The target was a bacterial CdiA-CT RNase A domain-containing protein from Gammaproteobacteria: MNPKSHFLERHGAQTSLESQLGRATNGVNPTTGAQQRTPMAATRFDSHRDQLNAIQRAQTIQRQSGGAVTKATIPYGRRIGEGYSKAGPTYGTSSTATVILTPNGQAITAYPVWGR

The starting binder was this nanobody, numbered sequentially along its chain: QVQLVESGGGLVQAGGSLRLSCAASGLNSSVLSMAWFRRAPGKEREFVAAIWLKSGSTYYADSVKGRFTISRDHAKNTVSLQMNSLRPEDTAVYYCAAISPAIAPSDIREEHVDYWGQGTRVTVSA

Folding the sequences together gives this model.
């Protein structure tokens, strides 16, 4: 993993649910404590393995699509994450990841989609 | 407005061939792939084949590999399914589908389809 990657800071399995609640409510980065400008849905993967698997599957989709895909939907038949909905936050789980890649296949972000 | 119209269904004997066509109109740039699904009597709709519109890469359900070929005529905006070596278990209503989510063909389910055609009936007699 690139140690400067923000998606590990925001969505990695090492983050706490309390920090994700803060991110969903107030836009606080769950790892650094830094105030972000707007609240957003805040989730974490259950494991680093699931996060890596989602990224690798997204890279495969990008290749198969002829480079057309930079935002991929990765469904699982099982829970892969958890967190809180945007603004008024409700706890929920996730079985679907979104991965965003650069045109050359490098991960920009990867996160479980709340309530899916 | 997206419309998908299937044609080419009918009655054919086992071992025979049939070619289905799907005329697509009004496709927007968010549609990434097209697929064929089928529903046999008493069963749920199942995936048959898909094609990525940009790359032309294809994917097939195991039950039809080597017998069916999905293809696209870019100039006529149609997607076709050539069905060879037909078997009675291929009897079904076949549906054309347009898919906007960026999802691998192996993961496509009914819930990922944005637009459906009306279906065309294929009956394969023993």
């Amino acid at each position: 993993m690139n140690p400067k990657s923000h998606f590990l800071e925001r969505h990695g399995a090492q983050t706490s649910l309390e920090s994700q609640l803060g991110r969903a409510t107030n836009g606080v980065n769950p790892t650094t404590g830094a105030q972000q400008r707007t609240p957003m849905a805040a989730t974490r993967f259950d494991s680093h393995r699931d996060q890596l698997n989602a990224i690798q599957r997204a890279q495969t989709i990008q290749r198969q699509s002829g480079g057309a895909v930079t935002k991929a939907t990765i469904p699982y038949g099982r829970r892969i994450g958890e967190g809180y909905s945007k603004a008024g936050p409700t706890y929920g789980t996730s079985s679907t990841a979104t991965v965003i890649l650069t045109p050359n296949g490098q991960a920009i972000t990867a996160y479980p989609v709340w309530g899916r | 407005q997206v419309q998908l119209v299937e044609s080419g269904g009918g009655l054919v004997q086992a071992g025979g061939s049939l070619r289905l066509s799907c005329a697509a109109s009004g496709l927007n740039s968010s549609v990434l792939s097209m697929a064929w699904f089928r529903r046999a009597p008493g069963k749920e709709r199942e995936f048959v084949a898909a094609i990525w519109l940009k790359s032309g890469s294809t994917y097939y359900a195991d039950s039809v590999k080597g017998r069916f070929t999905i293809s696209r005529d870019h100039a006529k905006n149609t997607v076709s399914l050539q069905m060879n070596s037909l078997r009675p278990e291929d009897t079904a209503v076949y549906y054309c589908a347009a898919i906007s989510p960026a999802i691998a063909p192996s993961d496509i389910r009914e819930e990922h389809v944005d637009y459906w055609g009306q279906g065309t009936r294929v009956t394969v007699s023993a």

None of these binders was made or tested, so every structure and binding effect is a prediction.

## His112 to Tyr

The first design changed the binder's His112 to Tyr, at a CDR3 position that had no lasting contact with the target. Introduced into the starting nanobody, the replacement produced a predicted gain in binding, and this design became the reference, the one to beat. Tyr112 only grazed the target's Pro75, a contact too faint to explain much.

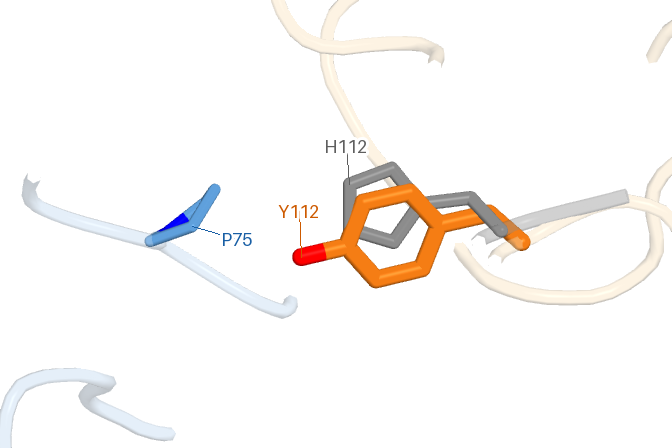
His112 to Tyr is shown beside target Pro75, with the old side chain gray, the new one orange and the target blue. Each close-up shows one of several predicted models, with close polar atoms joined by dashes; some don't hold up in repeat predictions, and the text doesn't count them.

## Ile103 to Asn

Also in CDR3, Ile103 to Asn replaced a side chain that rested against the target's Pro75. The variant was predicted to associate far less readily than the reference. It could not be placed reliably on the target, but a polar amide was probably a poor substitute for hydrocarbon against the proline ring.

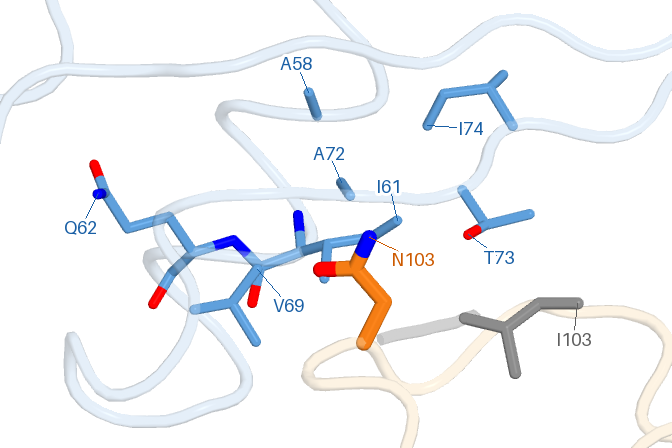
Ile103 to Asn is overlaid on the earlier pose, near target Ile61, Val69, Ala72, Thr73 and Ile74.

## Lys54 to Tyr

Over in CDR2, Lys54 lay against the target's Ala68, and the replacement was Lys54 to Tyr. With that swap, the nanobody ended up a far weaker binder in the prediction. No dependable bound arrangement emerged, so we can only guess that the rigid ring fitted badly beside this target loop.

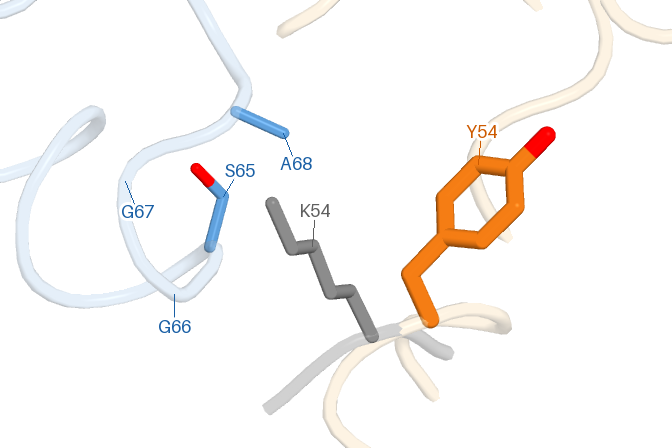
Lys54 to Tyr appears beside target residues Ser65 through Ala68.

## Ser57 to Asn

The binder's Ser57, in CDR2, hydrogen-bonded to the backbone of Gln64 in a target helix. The Ser57 to Asn variant gained predicted affinity and became the reference. Asn57 bonded to the same backbone, so the contacts left the gain unexplained, although the longer amide may have offered better geometry.

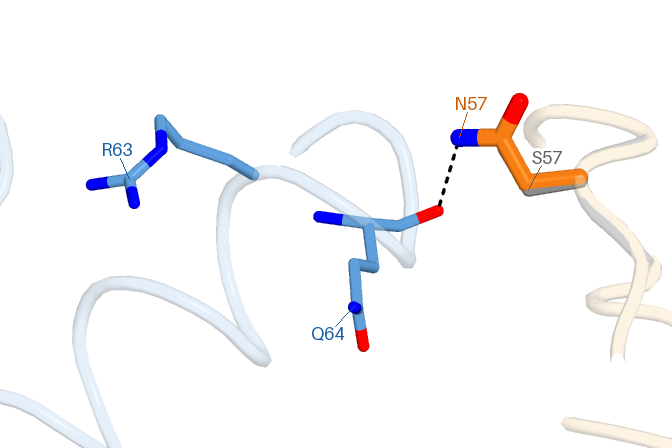
Ser57 to Asn is drawn with target Arg63 and Gln64.

## Trp52 to Arg

Next came Trp52 to Arg in CDR2, where the indole nestled against the target's Ile61, Gln64, Ser65 and Val69. In the reference, this replacement produced a large loss in computed binding. The variant's placement was uncertain; presumably a flexible, charged chain could not cover this partly nonpolar patch as the broad ring had.

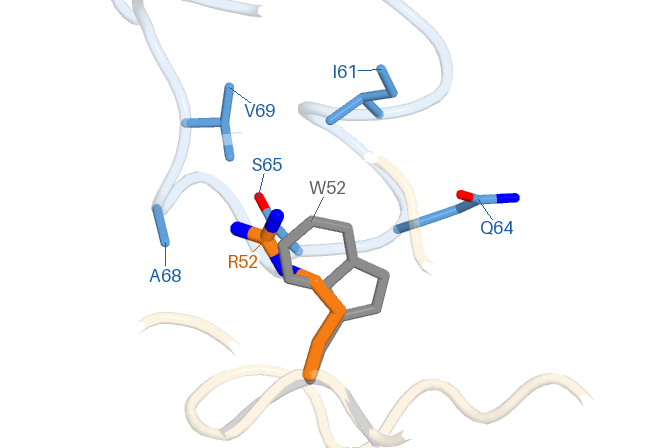
Trp52 to Arg is superimposed on the earlier pose, among target Ile61, Gln64, Ser65, Ala68 and Val69.

## Tyr112 to Arg

Tyr112 to Arg removed the CDR3 ring that grazed the target's Pro75. This variant was expected to associate less readily than the reference, so tyrosine stayed. Arg112 actually made fuller contact with Pro75, which reminds us that touching more need not help. Its positive charge may have been unwelcome there.

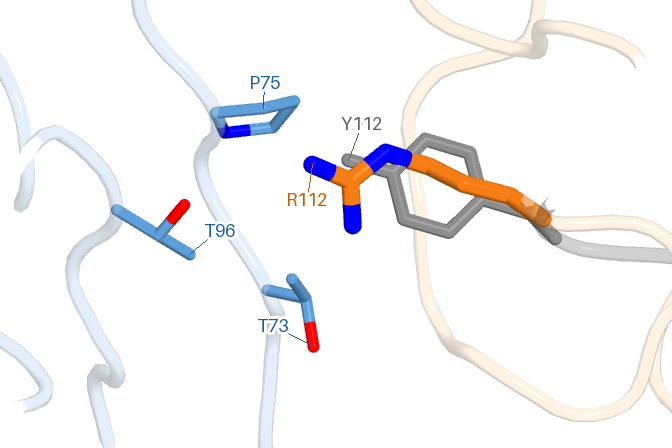
Tyr112 to Arg is shown with target Thr73, Pro75 and Thr96.

## Asp107 to Tyr

Asp107 in CDR3 formed a salt bridge with the target's Arg57 and leaned on its Pro75. After the change of Asp107 to Tyr, the nanobody ended up a much weaker predicted binder. It settled into no convincing position. Tyrosine has no negative charge to offer arginine, so losing the salt bridge was the likely cause, perhaps along with added bulk.

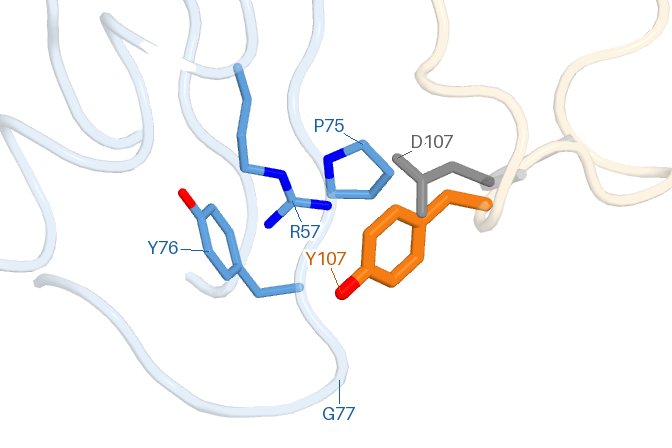
Asp107 to Tyr appears with target Arg57, Pro75, Tyr76 and Gly77.

## Ala102 to Gly

Ala102 in CDR3 touched the target's Val69 and shared a backbone-to-backbone hydrogen bond with Thr73 in a target strand. The Ala102 to Gly variant gained a great deal of predicted affinity and became the reference.

Glycine gave up the Val69 contact but kept the hydrogen bond, which needs no side chain. Elsewhere, Leu32 in CDR1 now met the target's Ala68, and the binder's Lys54 hydrogen-bonded to the backbone of target Gly66. Removing the methyl group, or freeing the backbone, may have let the whole nanobody seat itself better.

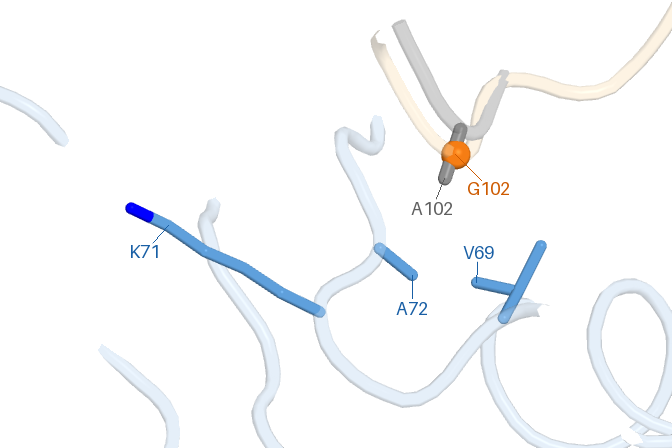
Ala102 to Gly is drawn with target Val69, Lys71 and Ala72.

## Ile103 to Glu and Ala104 to His

This design paired Ile103 to Glu with Ala104 to His, at CDR3 positions that rested on the target's Pro75 and Ile61, respectively. Together they produced a large predicted loss in binding. No trustworthy complex emerged. Either charge at 103 or bulk at 104 could have spoiled the nonpolar fit, and we cannot separate the two.

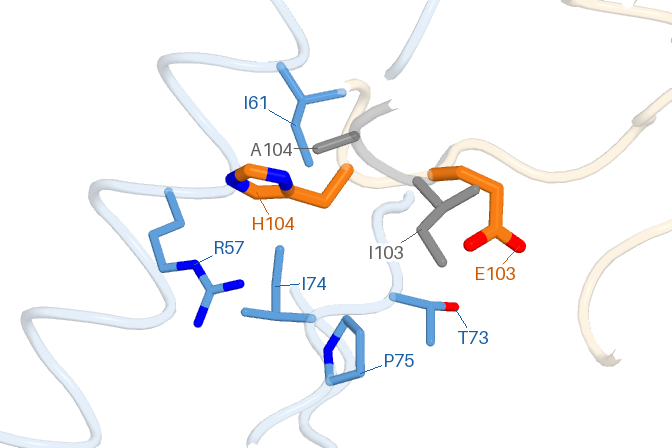
Ile103 to Glu and Ala104 to His appear among target Arg57, Ile61, Thr73, Ile74 and Pro75.

## Pro105 to Ser and Asp107 to Glu

Another CDR3 pair was Pro105 to Ser and Asp107 to Glu. The proline brushed the target's Gln64, while the aspartate engaged its Arg57 and Pro75. The variant was predicted to associate about as readily as the reference, which stayed in place. Ser105 had no persistent contact, while Glu107 kept both the salt bridge and the packing, suggesting that charge mattered more than length.

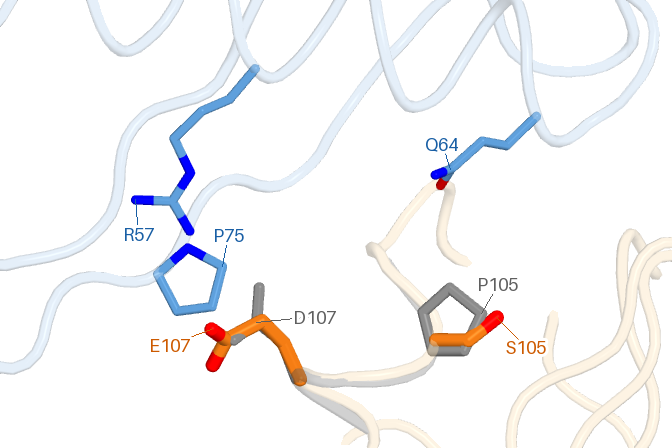
Pro105 to Ser and Asp107 to Glu are shown with target Arg57, Gln64 and Pro75.

## Pro101 to Thr and Pro105 to Leu

Pro101 to Thr and Pro105 to Leu replaced CDR3 prolines that lightly touched the target's Thr73 and Gln64, respectively. With both swapped in, the nanobody ended up a stronger predicted binder and became the reference. Thr101 sat against target Thr73, while Leu105 found no stable partner. Closer contact with the strand or a less constrained loop could have helped, but neither replacement was tried alone.

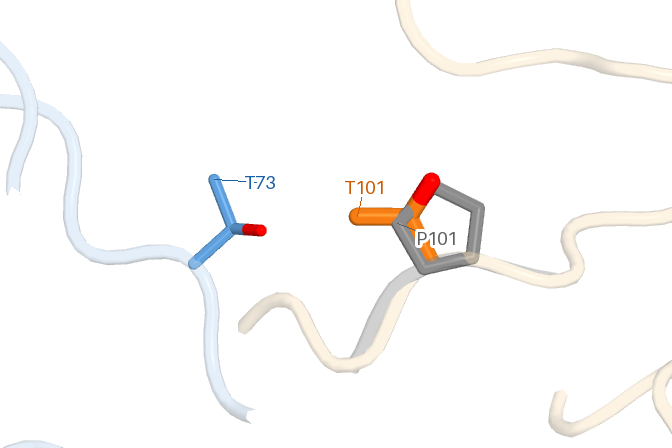
Pro101 to Thr appears beside target Thr73.

## Asp107 to Glu

Asp107 to Glu then came on its own, at the binder's contact with target Arg57 and Pro75. The variant roughly kept its computed affinity, and the reference retained aspartate. Glutamate preserved both the salt bridge and the packing, so either acid appeared able to reach the arginine.

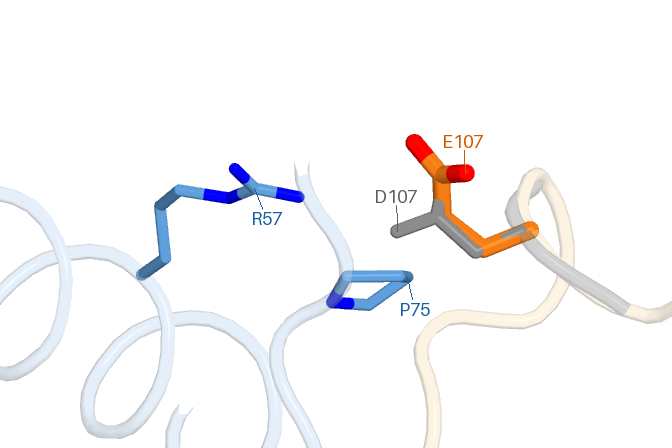
Asp107 to Glu is drawn with target Arg57 and Pro75.

## Lys54 to Glu

By now the binder's Lys54 lay along the target's Gly66 and Ala68 and hydrogen-bonded to the Gly66 backbone. Introduced into the reference, Lys54 to Glu produced essentially no change in predicted binding and was not kept. Glu54 lost the hydrogen bond but still touched both residues. Apparently neither that bond nor the positive charge was essential.

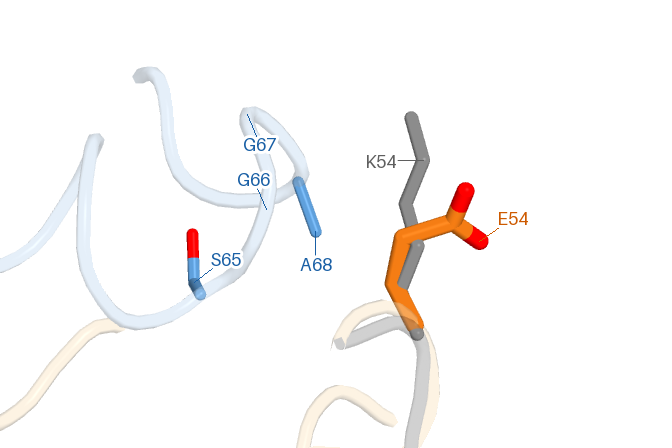
Lys54 to Glu is shown along target residues Ser65 through Ala68.

## Lys54 to Leu

Lys54 to Leu put a nonpolar side chain where the binder's lysine had met target Gly66 and Ala68. In the prediction, this variant associated about as readily as the reference, so lysine remained. Leu54 touched only Ala68, suggesting that modest packing against the loop was enough.

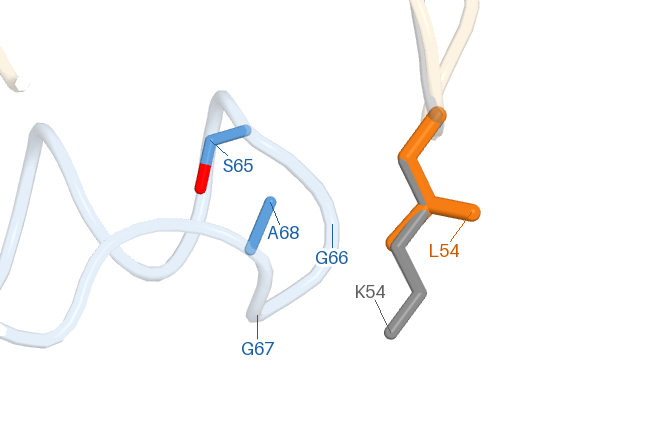
Lys54 to Leu appears with target Ser65, Gly66, Gly67 and Ala68.

## Trp52 to Arg in the updated reference

Trp52 to Arg returned in a binder that now carried Thr101, Gly102 and Leu105, with the indole still covering the target's Ile61, Gln64, Ser65 and Val69. The swap left a weaker predicted binder, and tryptophan stayed. Arg52 held on to Ser65 alone. The penalty was smaller than before, perhaps because the rest of the interface now gave more support.

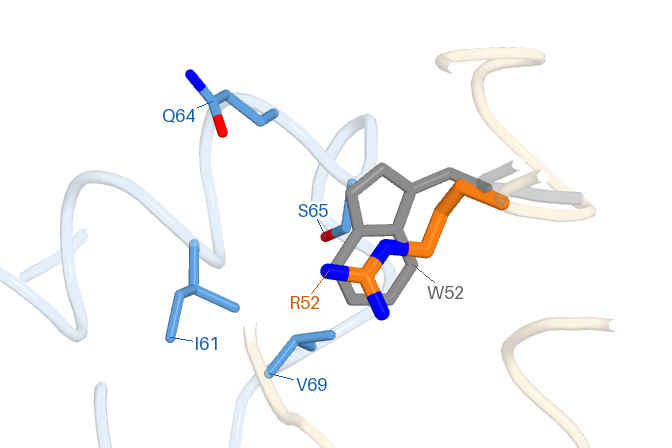
Trp52 to Arg is drawn among target Ile61, Gln64, Ser65 and Val69.

## Tyr112 to Thr

The binder's Tyr112 now skimmed both Thr73 and Pro75 on the target. The Tyr112 to Thr variant kept about the same predicted affinity and was not carried forward. Thr112 made no sustained contact, so the ring seemed dispensable here. The earlier gain may have owed more to removing histidine than to adding tyrosine.

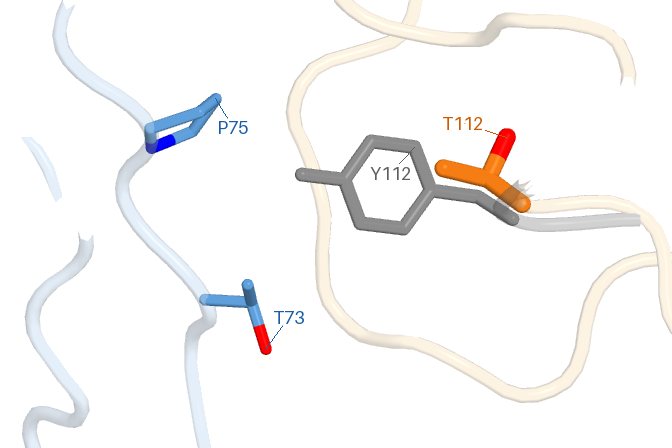
Tyr112 to Thr is shown beside target Thr73 and Pro75.

## Lys54 to Arg

Lys54 to Arg kept the positive charge where CDR2 met the target's Gly66 and Ala68. The replacement produced no appreciable change in computed binding, and the reference stood. Arg54 hydrogen-bonded to the backbones of target Gly66 and Gly67 and rested on Ala68. The added bonding may simply have been offset by the cost of shedding water.

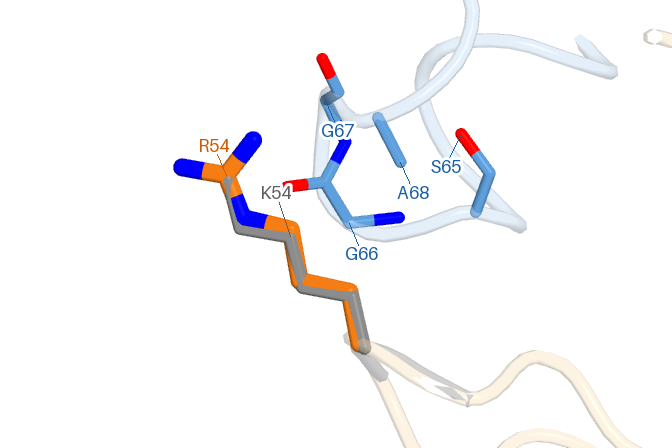
Lys54 to Arg appears along target residues Ser65 through Ala68.

## What the predictions favored

The best design overall combined Ser57 to Asn, Pro101 to Thr, Ala102 to Gly, Pro105 to Leu and His112 to Tyr. Its interface was modelled with confidence, and it was predicted to bind far better than the starting nanobody.

Its sequence was: QVQLVESGGGLVQAGGSLRLSCAASGLNSSVLSMAWFRRAPGKEREFVAAIWLKSGNTYYADSVKGRFTISRDHAKNTVSLQMNSLRPEDTAVYYCAAISTGIALSDIREEYVDYWGQGTRVTVSA

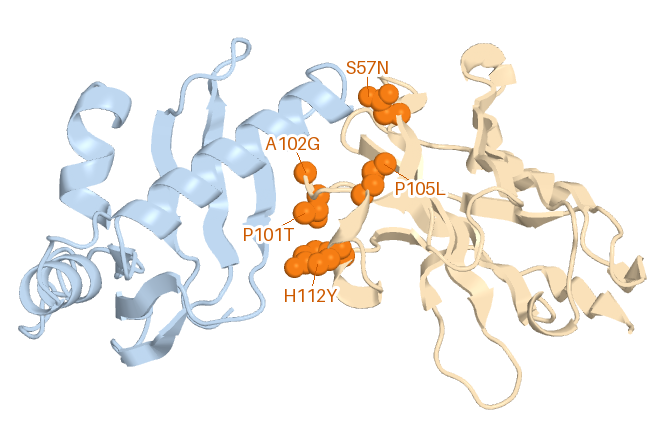
The whole final complex shows the target in pale blue and the binder in pale orange, with side chains that differ from the start as orange spheres.

So what did this target want from a binder? In CDR2, the predictions favored the broad ring of Trp52 over the patch around target Ile61 and Val69. Beside it, the binder's Ser55 and Asn57 hydrogen-bonded to the backbone of target Gln64, with asparagine preferred to serine at 57.

In CDR3, they favored glycine at 102, backbone-bonded to target Thr73, nonpolar isoleucine at 103 against target Pro75, and either acid at 107 to pair with target Arg57. The binder's small Ala104 sat on target Ile61 but was never varied alone, and its Thr101 and Leu105 earned credit only as a pair.

Binder positions 54 and 112 were more forgiving. In the later designs, lysine, glutamate, leucine and arginine served about equally at 54, as did tyrosine and threonine at 112. The predictions argued against arginine at 52, asparagine at 103, tyrosine at 107, and Glu103 combined with His104. They also disfavored tyrosine at 54 and histidine or arginine at 112, at least in the earlier designs where those appeared.